The starting design is a minibinder of 84 residues that lays two helices against its target, an ArsR family transcriptional regulator from Microbacterium.

Target sequence: MSERNGLAIADVQRALGLSSVRVGIIRAAARGPVTAQDLMTELKVSRATLAPHTEALIAAGILVQQKDPTRAGARAGFNRLVWSVNPSVLADHLTVLSQSFSDGE

Starting design: NNKIKKIKKYIKRLEKRIKFNKKGLKFLRGLQDFFKEEAKKHPPGSIERNQIDRILNTLDKLINKAEKLLKKLQKRLKKAKKKL

Predicted starting complex, target first:
Amino acid sequence: MSERNGLAIADVQRALGLSSVRVGIIRAAARGPVTAQDLMTELKVSRATLAPHTEALIAAGILVQQKDPTRAGARAGFNRLVWSVNPSVLADHLTVLSQSFSDGE
Amino acid sequence: NNKIKKIKKYIKRLEKRIKFNKKGLKFLRGLQDFFKEEAKKHPPGSIERNQIDRILNTLDKLINKAEKLLKKLQKRLKKAKKKL
């Protein structure tokens, strides 16, 4: 089992989840910073459905949470968060995931 | 009898692995399609293009590995079912 960069295969499998919702999150956030509302609209999922997927990706470091850089005024509200993909962390997880497809016969 | 029980257990394990592999391939192909299009937005040699190309190289290797394993598992499943 490889643990390169502190990544165990079980942790990688949990982070990626191998779900269509997580694929959608990664694709949307890789295009640029997105809000939870953006993801709910694009993926046509509820906040309750979205939350565990985003939380898992954030815990893995694949999804990076930041304050929305456009939230400079009262009109923007408070602490609006945006998410983007860290491409290096994603690539590292995919590399470790390759071990899941080994013939362990 | 014990031989049939062992074969049925092996078949269940193969079916679980096949299901996982198919789910993984769908996931990997979805990402591959996206990043192939995303790469076109960045000139070769740019930081963004190099990062995307690293992801694409990894995805290509993963998909090939998963496809080869899926074919092997499906062949084993067919063979095992004939023993019942």

The binder's first helix sets F20, F27, L31 and F34 along a stretch of the target running from L16 to R31. Its second helix follows the target from P87 to the acidic tail. Binder residues from both helices gather around the target's F101, and salt bridges to the target's D92, D103 and E105 flank this largely hydrophobic interface.

Every structure and outcome here is a computational prediction, not a laboratory measurement. Each candidate is made from the best design so far, the incumbent, and compared with it.

The first candidate, F34E, is predicted to leave binding about the same. The phenylalanine rests against the target's R27, A30 and R31. Glutamate gives up A30 but forms salt bridges with both arginines, so charge pairing may roughly repay the lost ring. The starting design remains the incumbent.

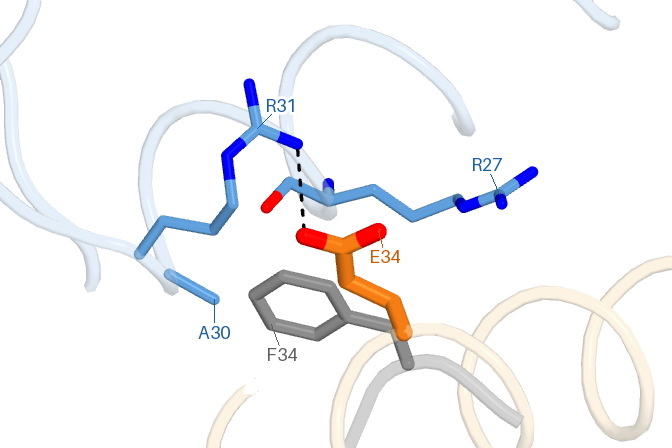
F34E beside the target's R27, A30 and R31, with the old side chain in gray, the new one in orange and target residues in blue. In every panel, a dashed line is a polar contact in that particular model; the text goes by what most predictions agree on, which may be fewer bonds.

T58I, on the second helix, is predicted to boost binding greatly. Threonine touches the target's L94, while isoleucine reaches A91 as well. Replacing a hydroxyl with more hydrocarbon probably suits this nonpolar patch, even though the binder's K65 loses its hydrogen bond to the target's S102. This candidate becomes the incumbent.

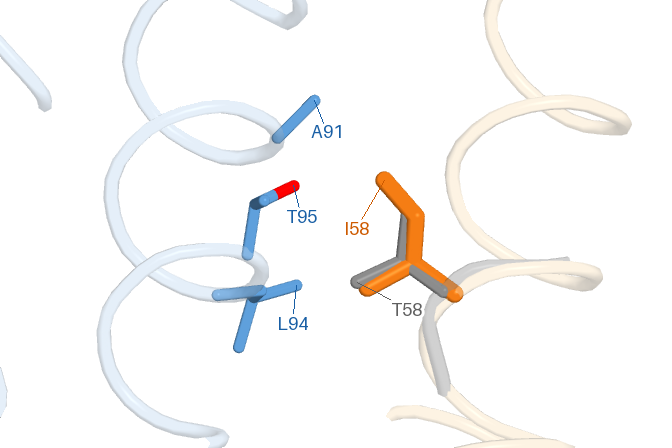
T58I with the target's A91, L94 and T95.

With K5R, predicted binding is essentially unchanged. Neither side chain makes lasting contact with the target, and the positive charge is conserved. The hydrogen bond from the binder's K65 to the target's S102 returns without evident benefit, and the incumbent stays.

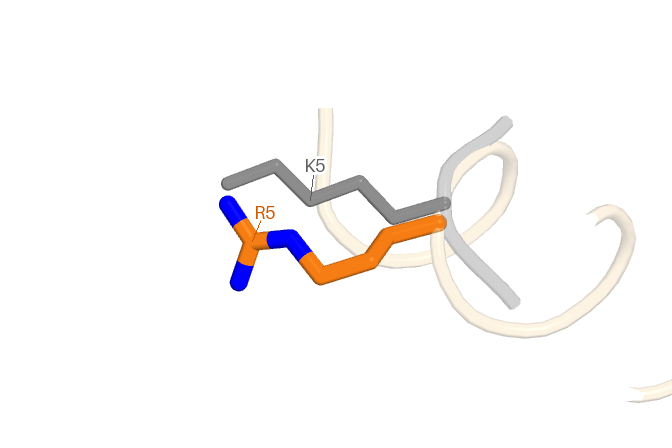
K5R, with no target residue close enough to be drawn.

N2I likewise makes no appreciable difference to predicted binding. Both asparagine and isoleucine stay clear of the target, so the added hydrophobic surface has no partner there. The mutation is not kept.

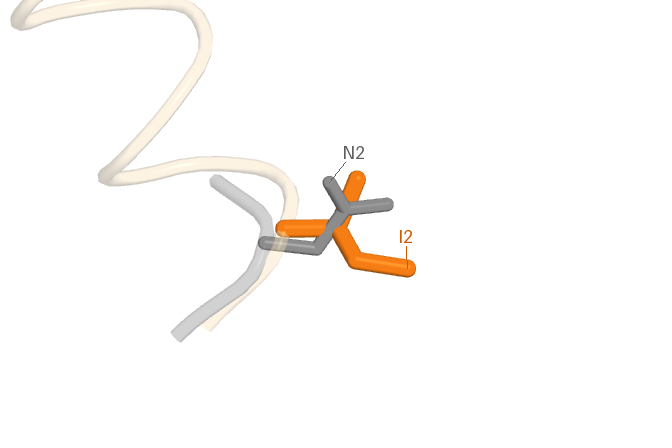
N2I, with no target residue near enough to show.

F34D is predicted to diminish binding. Like glutamate earlier, aspartate pairs with the target's R27 and R31 and lets go of A30. Its shorter reach may force an adjustment nearby: the binder's F27 and L31 change partners, losing the target's L16 and I26 respectively. Salt bridges alone do not ensure a gain, and the incumbent stands.

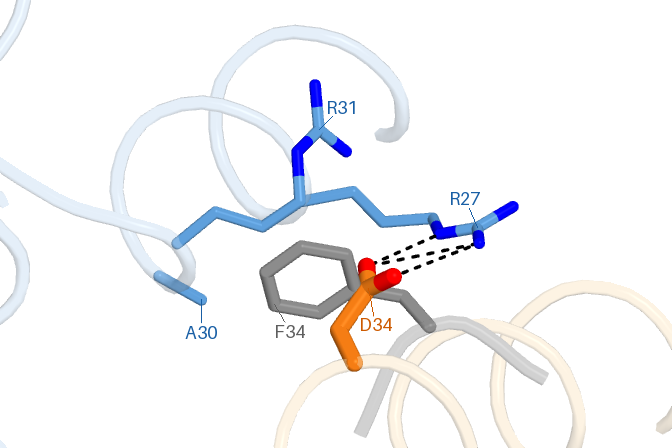
F34D with the target's R27, A30 and R31.

A66E is predicted to diminish binding sharply. The alanine sits against the target's F101, and with glutamate there the binder can no longer be placed reliably. A larger, charged group is probably hard to accommodate against that ring. The alanine stays.

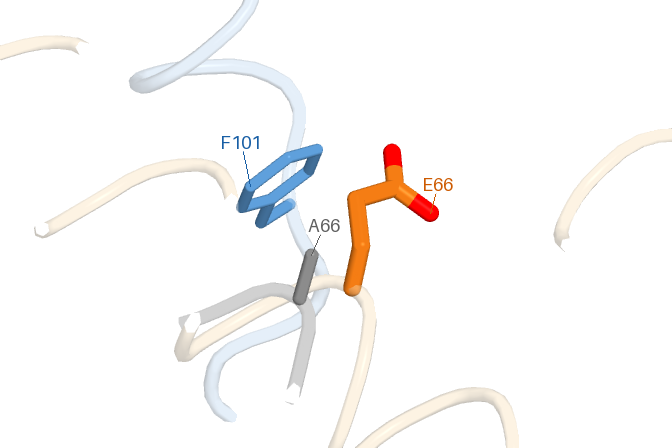
A66E beside the target's F101.

For F20D, predicted binding falls steeply. In the incumbent, this phenylalanine spans the target's Q13, L18, S100 and F101, linking regions far apart in sequence. The aspartate candidate has no dependable bound arrangement, plausibly because a small charged group cannot replace that broad nonpolar cover. It is discarded.

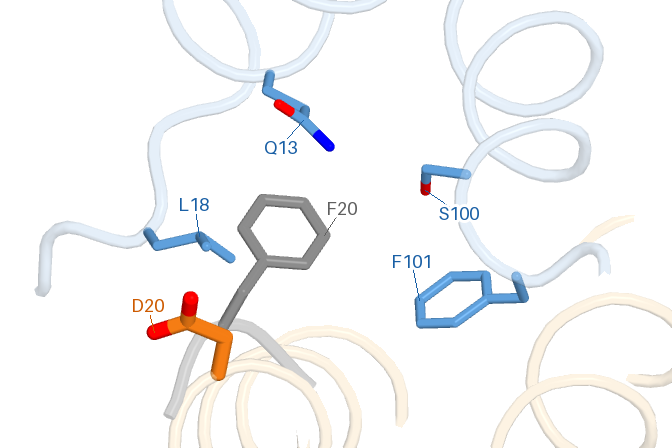
F20D with the target's Q13, L18, S100 and F101.

K72N is predicted to diminish binding greatly. The incumbent's lysine only grazes the target's D103, and so does the asparagine. Elsewhere, the backbone of the binder's G30 loses a hydrogen bond to the target's R27, while the binder's K65 regains its bond to the target's S102. Removing positive charge near the acidic tail may matter, but the contacts do not explain so large a drop. The lysine is retained.

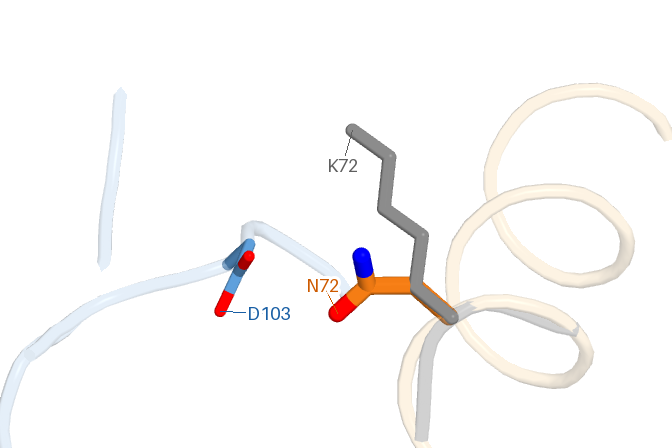
K72N near the target's D103, with the old binder laid onto the new pose.

A large loss of binding is predicted for L62F. Leucine fits among the target's L94, S98 and F101, whereas phenylalanine leaves the binder's placement uncertain. Both are hydrophobic, so the likely problem is a rigid ring too bulky for the space. The incumbent holds.

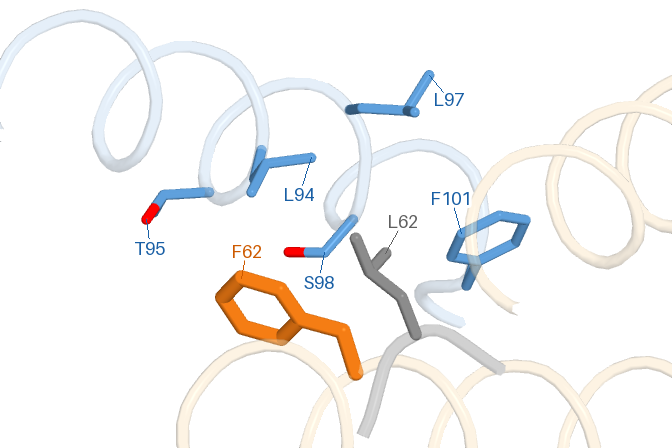
L62F among the target's L94, T95, L97, S98 and F101.

E38Q is predicted to boost binding. Glutamate and glutamine both just brush the target's A30 and R31. The mutation removes a negative charge while preserving shape, but the contacts do not reveal why that helps beside an arginine. The new incumbent carries T58I and E38Q.

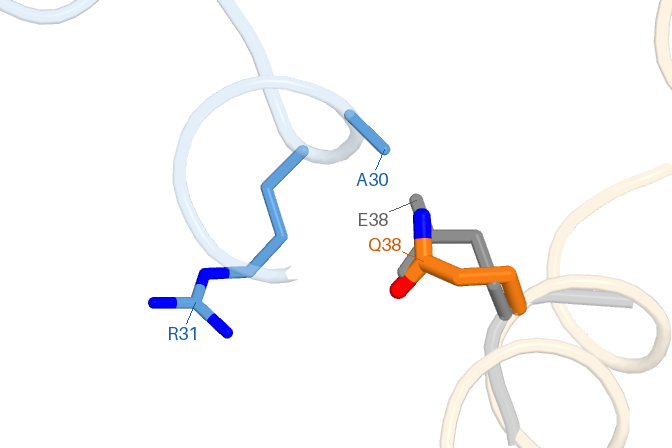
E38Q beside the target's A30 and R31.

F34L is predicted to diminish binding substantially. Leucine keeps the target's R27 and R31 but misses A30. The binder's L31 also loses the target's I26, and hydrogen bonds vanish from the binder's R17 to the target's D103 backbone and from the binder's G30 backbone to the target's R27. The cost may lie in these wider changes more than in the missing ring. The candidate is dropped.

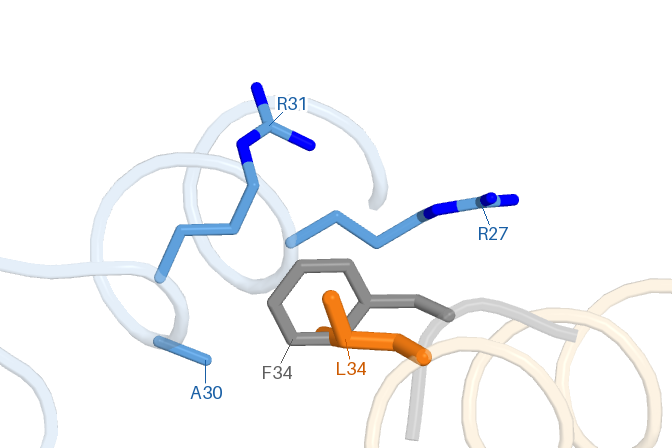
F34L with the target's R27, A30 and R31.

Together, F34M and A66S are predicted to diminish binding severely. The original residues meet the target's R27, A30 and R31 at one site and F101 at the other, and the candidate yields no trustworthy complex. A hydroxyl against F101 could be unfavorable, but the two effects cannot be separated. Neither mutation is kept.

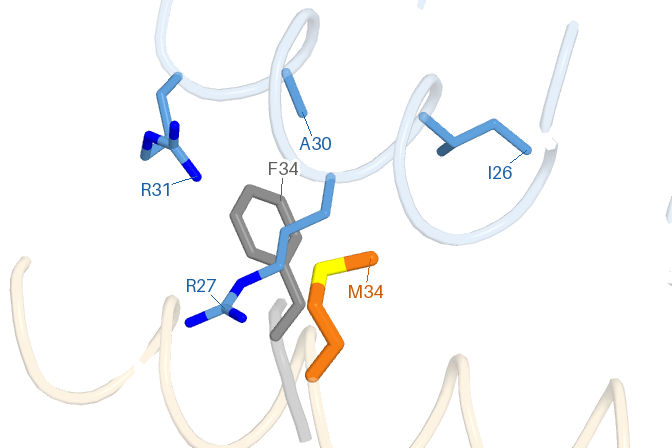
F34M with the target's I26, R27, A30 and R31.

L69K brings a steep decline in predicted binding. Leucine lies against the target's F101 and D103. Lysine could in principle pair with the aspartate, yet no convincing bound position emerges. Nonpolar cover for F101 seems to matter more than a nearby opposite charge, and the leucine stays.

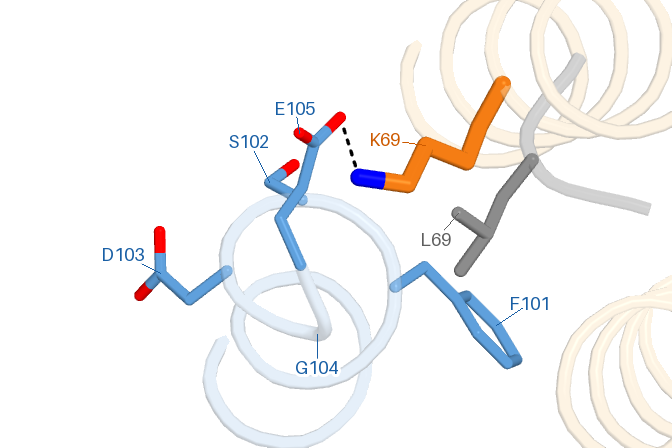
L69K beside the target's tail, from F101 to E105.

The pair F27N and F34M is predicted to diminish binding. The binder's F27 covers the target's L16, L18 and V23. Asparagine keeps V23 and hydrogen bonds to the L18 backbone, while methionine retains the partners of the binder's F34. The binder shifts, and its F20 comes away from the target's S100 and F101. Lost hydrophobic contact is a plausible cause, though neither mutation is tested alone. The incumbent is unchanged.

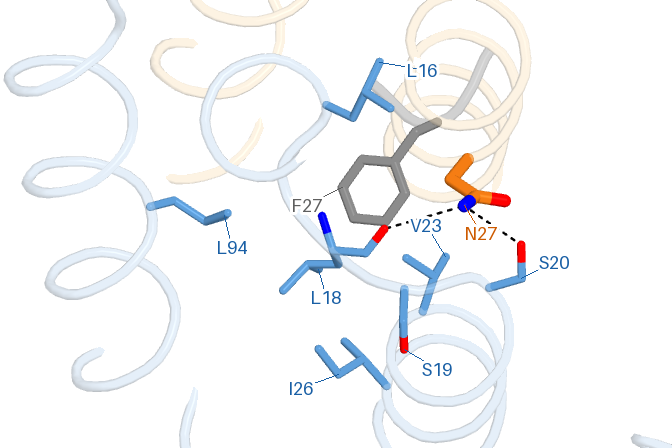
F27N with nearby target residues, including L16, L18, V23 and I26.

F20P is predicted to diminish binding drastically. The ring that meets the target's L18, S100 and F101 is gone, and the binder has no reliable placement. As with aspartate, the missing nonpolar bulk probably matters, and proline may also disrupt the helix. The phenylalanine remains.

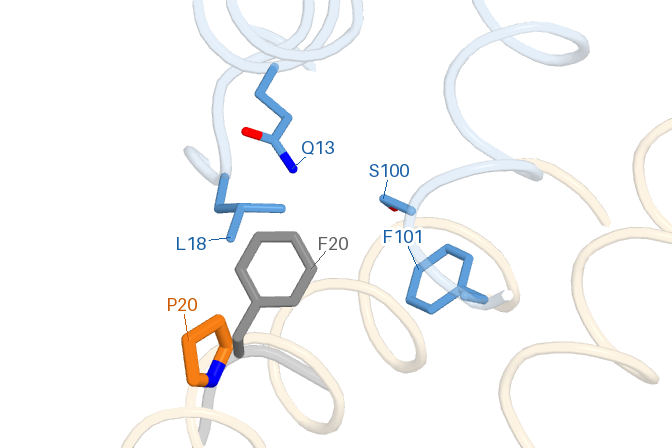
F20P with the target's Q13, L18, S100 and F101.

Combining I55A with L69Q greatly diminishes predicted binding. In the incumbent, the isoleucine touches the target's P87, and the leucine touches its F101 and D103. With one shortened and the other made polar, the complex becomes uncertain. This fits the earlier result with lysine at binder position 69, but either mutation could be responsible. Both are set aside.

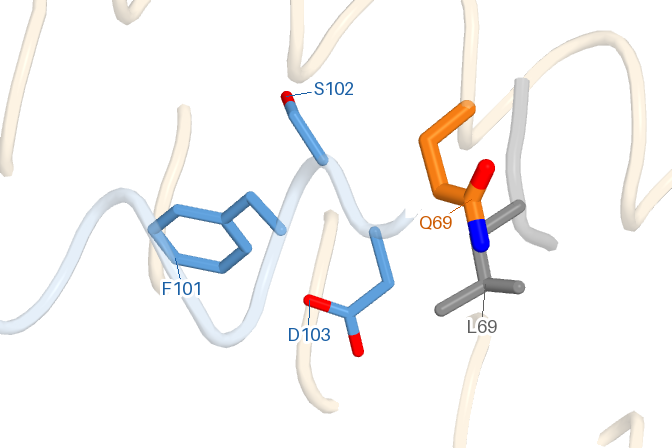
L69Q with the target's F101, S102 and D103.

F34V and L62A together are predicted to boost binding. Valine keeps only the target's R27, losing A30 and R31, and alanine keeps only its S98, losing L94, L97 and F101. The backbone hydrogen bonds between binder G30 and target R27, and between binder K65 and target S98, also go. However, the binder's F27 now reaches the target's L97, and the binder's L31 gains the target's V23 and L94. The smaller side chains may let the first helix settle closer, though neither can be credited alone. This candidate becomes the incumbent.

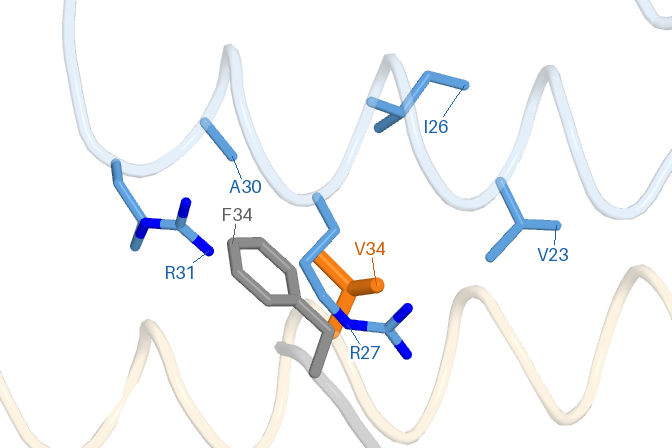
F34V with the target's V23, I26, R27, A30 and R31.

That incumbent is the best design overall. It carries F34V, E38Q, T58I and L62A, has a confidently modelled interface, and is predicted to bind far better than the starting design.

Final design: NNKIKKIKKYIKRLEKRIKFNKKGLKFLRGLQDVFKEQAKKHPPGSIERNQIDRILNILDKAINKAEKLLKKLQKRLKKAKKKL

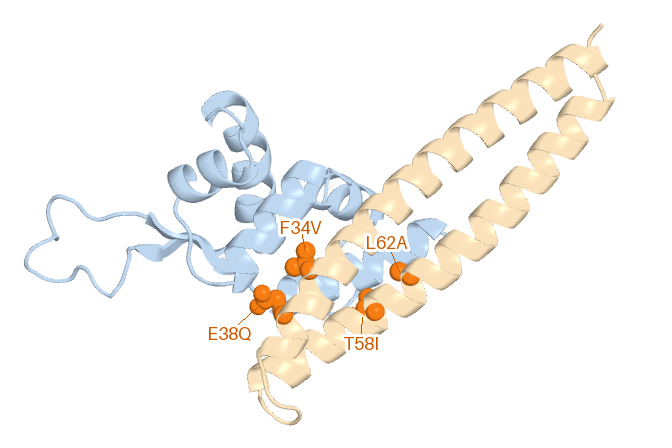
The final complex, with the target in pale blue, the binder in pale orange and the side chains that differ from the start as orange spheres.

For this target, the predictions favor a closely fitted hydrophobic interface. Around the target's F101, they favor a large aromatic at binder position 20, a small alanine at 66 and a nonpolar leucine at 69. Isoleucine at binder position 58, against the target's A91 and L94, gives the largest gain from a single mutation. The binder's F27 and L31 extend this surface across the target's L18, V23 and I26, and its I55 covers the target's P87, although no mutation tests these three individually.

At the edges, the predictions favor glutamine over glutamate at binder position 38 and lysine over asparagine at 72, for unclear reasons. The binder's R54 and R76 supply salt bridges to the target's acidic residues. Binder position 34 follows no simple rule of size or charge: glutamate is tolerated, aspartate and leucine fare worse, and valine is favored in company with alanine at 62. The changes to avoid are charged residues facing the target's F101, proline at binder position 20 and a bulky ring at 62, while the mutations tried near the binder's N-terminus offer no predicted gain.